The target is an iron-sulfur cluster assembly accessory protein from Mariprofundus.

Target sequence (residues unprefixed): MDRQIDIELTEAAIARVHKLVSDAGKAGLSLAVRPAGCSGLEYVMDLADAAKESDLVQSYDGFDLYVDAESYASALTGLKLDFQQDALSSAFVYHNPNQEGACGCGESFSVK

Starting antibody Fv (heavy chain H:, light chain L:, each numbered sequentially): VH: QVQLVQSGAEVKKPGASVKVSCKASGYTSTYYSIHWVRQAPGQGLEWMGRIVPVVDDTKYAPRLQDRVTMTRDTSTSTVYMELSSLRSEDTAVYYCARAQGGRLARLDVWGQGTTVTVSS VL: DVVMTQSPLSLPVTLGQPASISCKSSQSLQDSYGVNFLNWFQQRPGQSPRRLIYKGSIRDSGVPDRFSGSGSGTDFTLKISRVEAEDVGVYYCMQSLGTRDTFGQGTRLEIK

Predicted starting complex, target first:
């Protein structure tokens, strides 16, 4: 069955993910990183119907979190995912203890 | 401090429908679920389903899914459970109960129960 | 569905003596981090159910310390160290693993 992973979603993030998954008729949220920019990483967040074979899985009421195992080991362990909304925008916010800095373009980050 | 207050007792005939309300107050978050659990006279507890009001997401027990509908009114913090095509075996006390957070802490606050009697 | 089986179904107990109620599930309720998705409820005559124990062993606020929960995986036990008159009622275990909650049949505790 599912293992508990060291990624925290705030209540705001949980509510937002639950809404997205429910509206799309999907099973969960997929989370990974990929190479981007000048040798950094970027987050890849997508809605999915099932875990990939190697995914780590954490279950919530109404959706699952699917985490790419390689991404977890290299970049996502200890991540706190929040969701913030103000008058101008709404966005997921990544509080990542692995992050060293962001690329000048603001779309990627590096790890130690 | 969280309270769940349910609508009053109902007497129905077979084939009718019943709609029971559950009003939530005193909560610290808008993200919670309301579960419905019923108990026939002298019997155990039967889980019927749950709704997450802010998302409007429902899950029903397979045995009841063709006859049960759960809805909400977010402006009044109220959820409703409607059971159609009533039969005598649907005579029971119907409870709503709250779960806050994920799957780890469930049904920590219960309503007072609503008696539904189905008789011809 | 996860089947929850309680024993005994009827438990006459002398005041001041211990009581023990068993609950077994058809599949493990424990995740890889050791968290058990198992709850215990008490229903006194004429009242709504009240949660006593969650996560297999954690007492809710206001629950007397004579109640304790133990076990893991598929086998769980509720113990009352010294039964008092106010403990009369029906006790239910309930699994909260993922998809749907399911209850055990109930154990009727009576003073004899």
């Amino acid at each position: 069955m599912d293992r508990q992973i060291d990624i925290e979603l705030t209540e705001a993030a949980i509510a937002r993910v639950h809404k997205l998954v429910s509206d799309a008729g999907k099973a969960g949220l997929s989370l990974a990183v990929r190479p981007a920019g000048c040798s950094g990483l970027e987050y890849v967040m997508d809605l999915a119907d099932a875990a990939k074979e190697s995914d780590l899985v954490q279950s919530y009421d109404g959706f699952d979190l699917y985490v790419d195992a390689e991404s977890y080991a290299s970049a996502l362990t200890g991540l706190k995912l929040d969701f913030q909304q103000d008058a101008l925008s709404s966005a997921f916010v990544y509080h990542n203890p692995n992050q060293e800095g962001a690329c000048g373009c603001g779309e990627s980050f590096s790890v130690k | 401090q969280v309270q769940l207050v349910q609508s009053g007792a109902e007497v129905k005939k077979p084939g009718a429908s019943v709609k029971v309300s559950c009003k939530a107050s005193g909560y610290t978050s808008t993200y919670y679920s309301i579960h419905w659990v019923r108990q026939a006279p002298g019997q155990g507890l039967e889980w019927m389903g749950r709704i997450v009001p802010v998302v409007d997401d429902t899950k029903y027990a397979p045995r009841l899914q063709d006859r049960v509908t759960m809805t909400r009114d977010t402006s009044t913090s109220t959820v409703y459970m409607e059971l159609s095509s009533l039969r005598s075996e649907d005579t029971a006390v119907y409870y709503c109960a709250r779960a806050q957070g994920g799957r780890l802490a469930r049904l920590d606050v219960w309503g007072q129960g609503t008696t539904v009697t189905v008789s011809s | 569905d996860v089947v929850m089986t309680q024993s005994p179904l009827s438990l006459p107990v002398t005041l001041g003596q211990p009581a023990s109620i068993s609950c077994k599930s058809s599949q493990s309720l424990q995740d890889s981090y050791g968290v058990n998705f198992l709850n215990w409820f008490q229903q006194r005559p004429g009242q709504s159910p009240r949660r006593l124990i969650y996560k297999g062993s954690i007492r809710d606020s206001g629950v007397p310390d004579r109640f304790s929960g133990s076990g893991s995986g598929t086998d769980f036990t509720l113990k009352i160290s010294r039964v008092e008159a106010e403990d009369v009622g029906v006790y239910y275990c309930m699994q909260s693993l993922g998809t749907r909650d399911t209850f055990g049949q109930g154990t009727r505790l009576e003073i004899k």

Every structure and effect on binding here is a computational prediction rather than a measurement.

## Candidate 1

Asparagine goes in place of H:Ser29, which hydrogen-bonds to Glu11; alanine in place of H:Val52, which rests against His18; and isoleucine in place of L:Ser32, which grazes Arg3 and Gln4. Is this combination affinity-enhancing, affinity-reducing or affinity-neutral?

Strongly affinity-reducing, by prediction. No reliable bound arrangement emerges, and no single replacement can be blamed. The starting design remains the current lead.

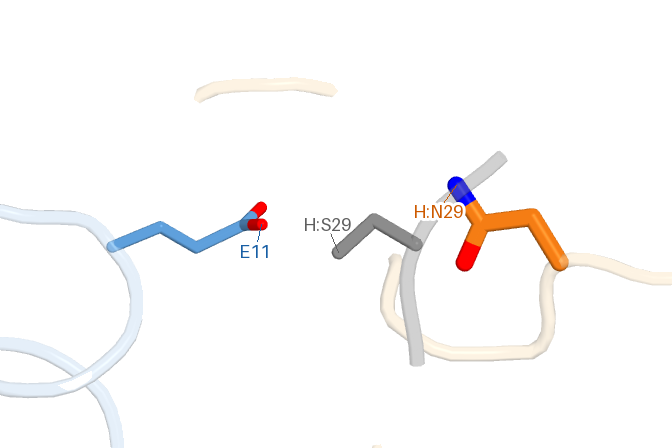
Asparagine (orange) in place of H:Ser29 (gray), with the target's Glu11 (blue). Throughout, dashed lines are the polar contacts of just the one model drawn; the text counts only contacts that most of the models share.

## Candidate 2

H:Ser33 lightly contacts Asp61. Does leucine in place of H:Ser33 reduce the binder's hold on the target?

Yes, the predicted hold is greatly reduced, and serine stays. The complex cannot be modelled with confidence, perhaps because a bulky hydrocarbon fits poorly beside the charged Asp61.

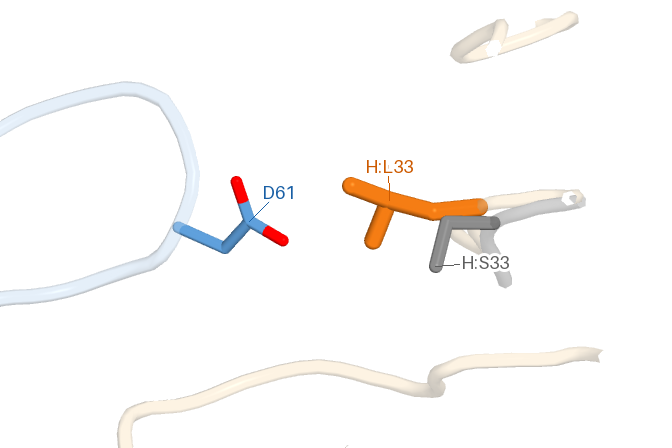
Leucine in place of H:Ser33, with the target's Asp61.

## Candidate 3

L:Tyr33 lies against Arg3, Gln4 and Ile5. By your best estimate, does phenylalanine in place of L:Tyr33 strengthen, weaken or preserve binding?

It strengthens predicted binding, and this becomes the current lead. L:Phe33 meets Leu56, Gln58 and Tyr72, while its backbone hydrogen-bonds to Gln4. Elsewhere, H:Gly102 gains a backbone-to-backbone hydrogen bond with Asp61. Losing the hydroxyl may let the ring settle on a different, partly nonpolar patch.

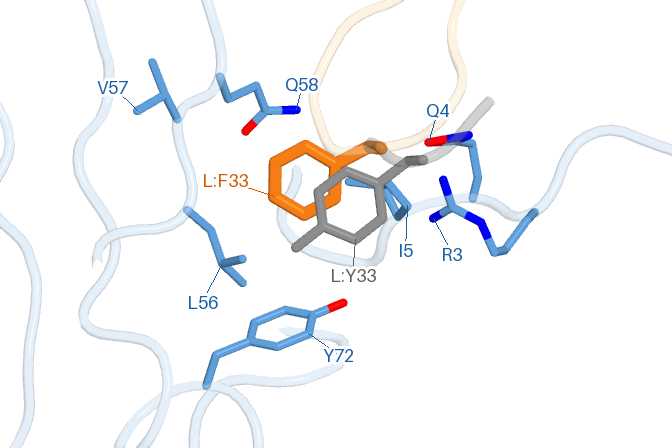
Phenylalanine in place of L:Tyr33, with target residues including Gln4, Leu56, Gln58 and Tyr72.

## Candidate 4

H:Gly101, in the third heavy-chain binding loop, skims Glu11 and Ile14. Is leucine in place of H:Gly101 beneficial, detrimental or neutral?

Highly detrimental, as computed, so glycine stays. No convincing complex results. The loop may need glycine's flexibility, or simply lack room for a large side chain.

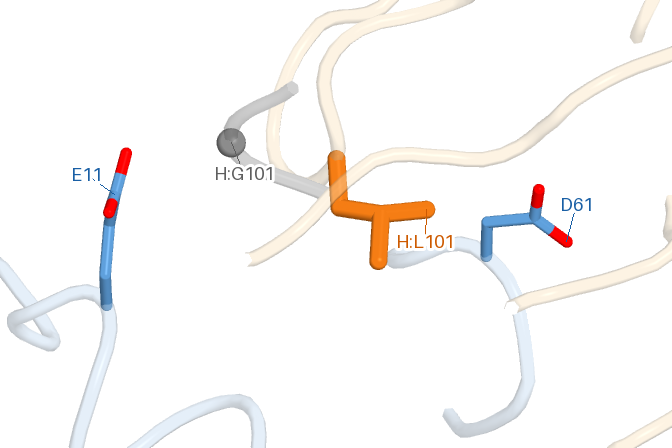
Leucine in place of H:Gly101, with the target's Glu11 and Asp61.

## Candidate 5

L:Phe37 makes only marginal contact with Ser59. With serine in place of L:Phe37, is binding up, down or flat?

Far down, in the prediction, and the replacement is dropped. The binder's placement becomes uncertain. So faint a contact does not explain this, though the ring might support neighbouring loops.

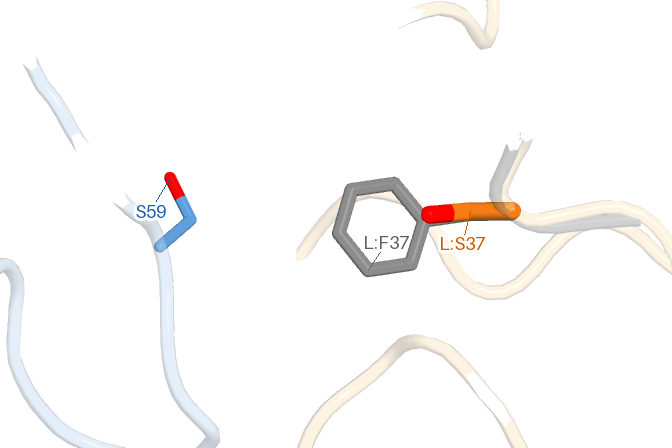
Serine in place of L:Phe37, with the target's Ser59.

## Candidate 6

H:Arg50 forms a salt bridge with Asp61. Would histidine in place of H:Arg50 enhance affinity, reduce it or leave it alone?

Predicted affinity is sharply reduced, so arginine stays. The model finds no dependable fit. Histidine is shorter and mostly uncharged, and probably cannot sustain the pairing with Asp61.

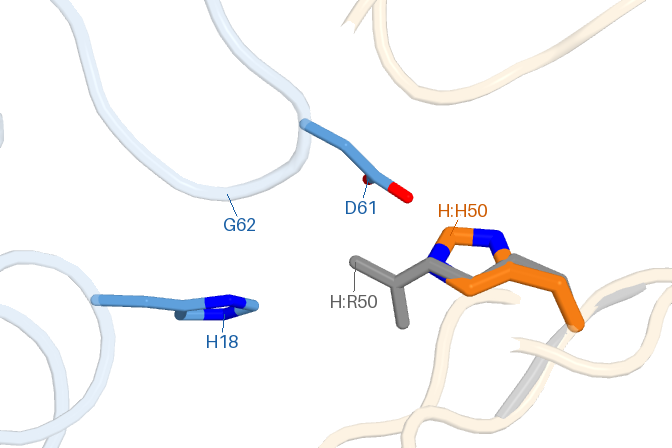
Histidine in place of H:Arg50, with the target's His18, Asp61 and Gly62.

## Candidate 7

This candidate has threonine in place of H:Gln100, isoleucine in place of L:Val35 and phenylalanine in place of L:Thr99. The old contacts are all light: H:Gln100 with Glu11, L:Val35 with Gln4, and L:Thr99 with Asp61 and Gly62. Does the hold loosen?

Yes, the modelled hold is much looser, and the current lead stands. With no trustworthy structure and three simultaneous replacements, the cause is unresolved.

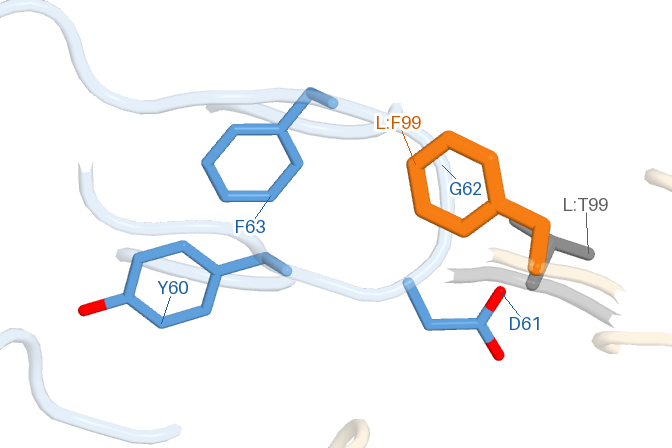
Phenylalanine in place of L:Thr99, with the target's Tyr60 through Phe63.

## Candidate 8

H:Tyr31 sits against Ile14 and Ala15 on a target helix and hydrogen-bonds to His18. Would you expect phenylalanine in place of H:Tyr31 to strengthen, weaken or preserve binding?

It weakens binding greatly, by the computed estimate, and tyrosine stays. The binder no longer docks convincingly. Only the hydroxyl is removed, which suggests that its bond to His18 matters.

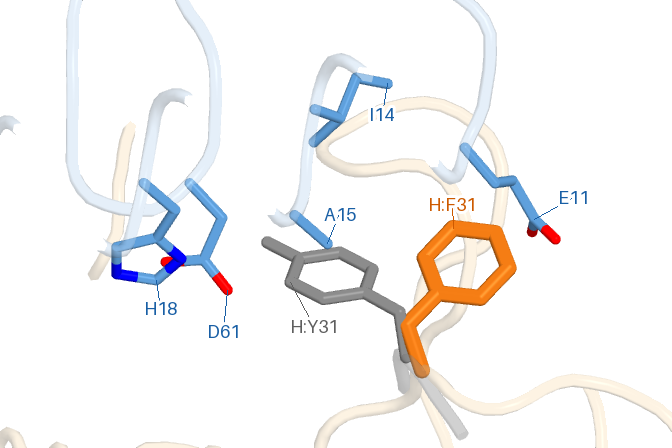
Phenylalanine in place of H:Tyr31, with target residues including Ile14, Ala15 and His18.

## Candidate 9

L:Asp31 has no consistent contact with the target. Which label fits histidine in place of L:Asp31: beneficial, detrimental or neutral?

Beneficial, by prediction, and this becomes the current lead. L:His31 nestles against Gln4 and Val57 and hydrogen-bonds to the Val57 backbone. A polar ring plausibly suits this strand by offering both surface and a bonding partner.

Elsewhere, H:Thr30 gains hydrogen bonds to Glu11, and H:Tyr31 settles against His18. The H:Gly102 bond to Asp61 disappears, as does the packing of H:Arg103 with Tyr60 and of L:Phe33 with Gln58.

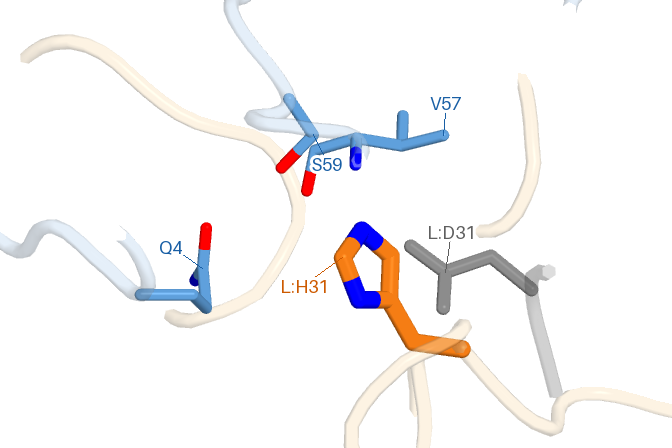
Histidine in place of L:Asp31, with the target's Gln4, Val57 and Ser59.

## Candidate 10

L:Phe33 now rests on Gln4, Ile5 and Leu56. Does glutamine in place of L:Phe33 send binding up or down, or leave it flat?

Roughly flat, as modelled, so the current lead stands. Glutamine keeps only the Gln4 contact, suggesting that the ring is dispensable in this setting.

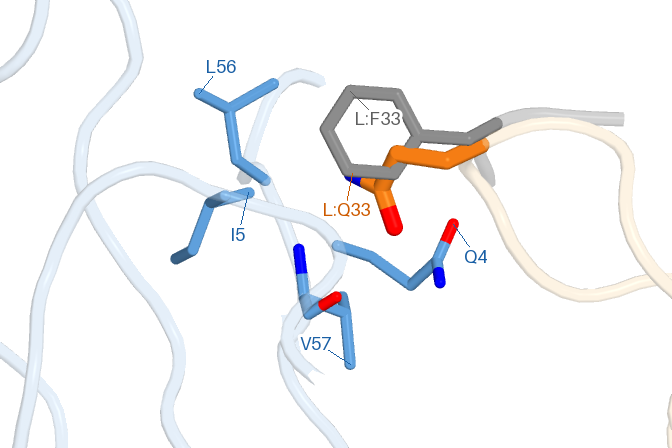
Glutamine in place of L:Phe33, with the target's Gln4, Ile5, Leu56 and Val57.

## Candidate 11

Glycine goes in place of H:Arg106, a salt-bridge partner of Asp61; asparagine in place of L:Phe33, which contacts Gln4, Ile5 and Leu56; and proline in place of L:Arg100, which has no stable target partner. How would you categorise the effect on affinity?

Severely affinity-reducing, in the model, and none is kept. No credible complex is found. Losing the salt bridge is a plausible cause, but glycine and proline can also disturb loop shape, and no replacement is tested alone.

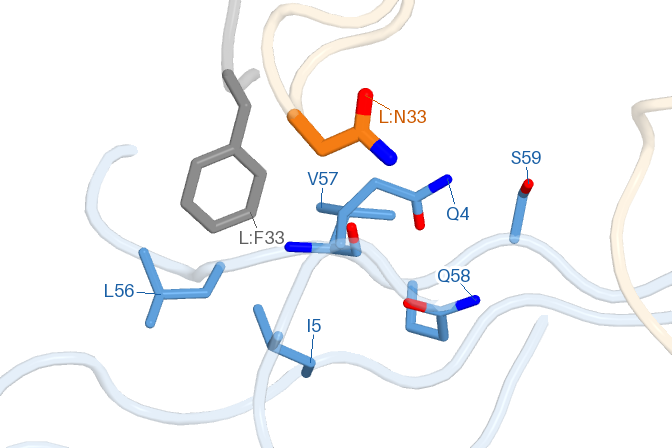
Asparagine in place of L:Phe33, with target residues including Gln4, Ile5 and Leu56.

## Candidate 12

Aspartate goes in place of H:Gly102, which brushes Met1, Ser59, Tyr60 and Asp61; glutamine in place of L:Phe33, which lies on Gln4, Ile5 and Leu56; and phenylalanine in place of L:Thr99, which grazes Asp61. Is the hold reduced?

No, the predicted hold becomes firmer, and all three enter the current lead. H:Asp102 meets Met1 and hydrogen-bonds to the Asp2 backbone. L:Phe99 covers Asp61, Gly62 and Phe63, while L:Gln33 keeps only faint contacts. H:Asp57 gains a hydrogen bond to Ser22, and backbone-to-backbone bonds join H:Gly101 to Asp61 and H:Arg103 to Ser59.

Fuller engagement of the Asp61 loop and the target's N-terminus may explain the gain, but credit belongs to the combination: L:Gln33 alone makes little difference, and L:Phe99 also appears in the much poorer candidate 7.

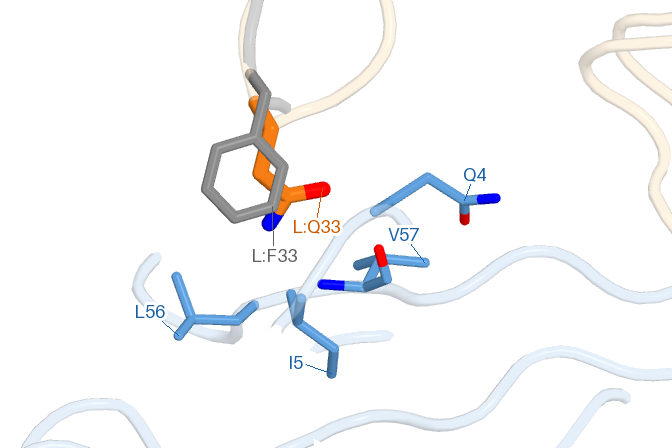
Glutamine in place of L:Phe33, shown with the target's Gln4, Ile5, Leu56 and Val57.

## Candidate 13

Tyrosines go in place of H:Thr28, which lacks a lasting target contact, and H:Thr30, which hydrogen-bonds to Glu11. Asparagine goes in place of L:Lys55, which forms a salt bridge with Asp2. Is binding strengthened, weakened or preserved?

Greatly weakened, by this prediction, so the current lead stands. H:Tyr30 leans on Glu11, keeping the backbone bond but losing the side-chain one. Neither H:Tyr28 nor L:Asn55 engages the target steadily.

H:Tyr31 gains a backbone bond to Glu11 and L:Val35 meets Gln4, but H:Arg103 releases Ser59 and H:Leu104 releases Gln4. The lost polar pairings may outweigh the gains, though individual effects cannot be separated.

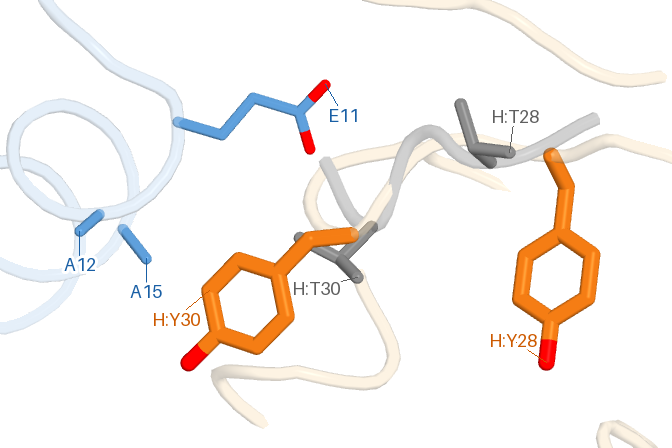
Tyrosines in place of H:Thr28 and H:Thr30, with the target's Glu11, Ala12 and Ala15.

## Candidate 14

H:Ser33 now hydrogen-bonds to Asp61. Would you call aspartate in place of H:Ser33 beneficial, detrimental or neutral?

About neutral, as computed, and serine stays. H:Asp33 has no regular target contact, and the binder sits differently. The shift might relieve repulsion from Asp61, but the contacts do not explain the even result.

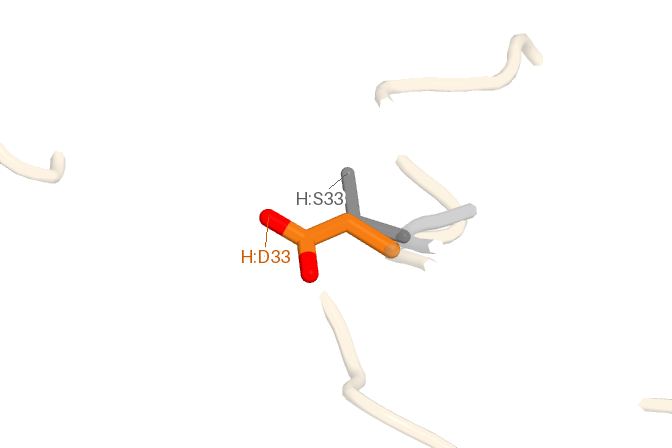
Aspartate in place of H:Ser33, with no target residue near enough to draw.

## What the predictions favor

Candidate 12 is the best overall, with far better predicted binding than the start and a moderately confident interface. It carries H:Asp102, L:His31, L:Gln33 and L:Phe99.

Final sequence: VH: QVQLVQSGAEVKKPGASVKVSCKASGYTSTYYSIHWVRQAPGQGLEWMGRIVPVVDDTKYAPRLQDRVTMTRDTSTSTVYMELSSLRSEDTAVYYCARAQGDRLARLDVWGQGTTVTVSS VL: DVVMTQSPLSLPVTLGQPASISCKSSQSLQHSQGVNFLNWFQQRPGQSPRRLIYKGSIRDSGVPDRFSGSGSGTDFTLKISRVEAEDVGVYYCMQSLGFRDTFGQGTRLEIK

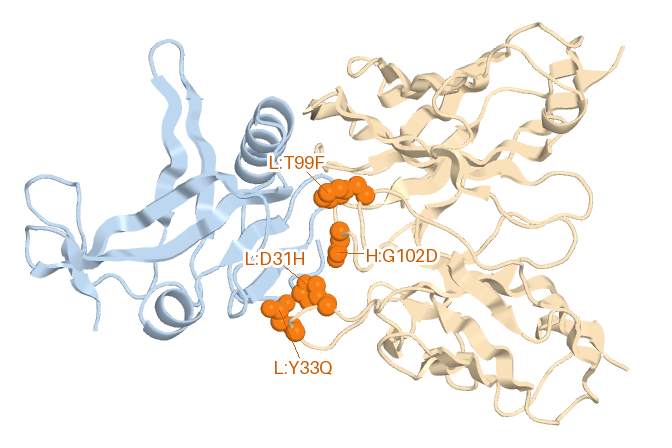
The final complex, with the target pale blue, the binder pale orange and side chains that differ from the start as orange spheres.

Around the target's Asp61 loop, the predictions favor positive charge at H:Arg50 and H:Arg106, small residues at H:Ser33 and H:Gly101, and H:Arg103 spanning Ser59 to Asp64. At the helix, they favor hydroxyl-bearing H:Tyr31 facing His18, supported by H:Thr30, H:Asp57 and the nonpolar H:Val52 and H:Val55.

On the light chain, they favor a polar ring at L:His31 beside Val57, an aromatic L:Phe37 and probably a positive L:Lys55 opposite Asp2. Either phenylalanine or glutamine serves at L:33, while H:Asp102 and L:Phe99 are supported only in combination.

The predictions argue against crowding the small positions with leucine, shrinking L:Phe37, removing the H:Tyr31 hydroxyl or giving up the salt bridges to Asp61.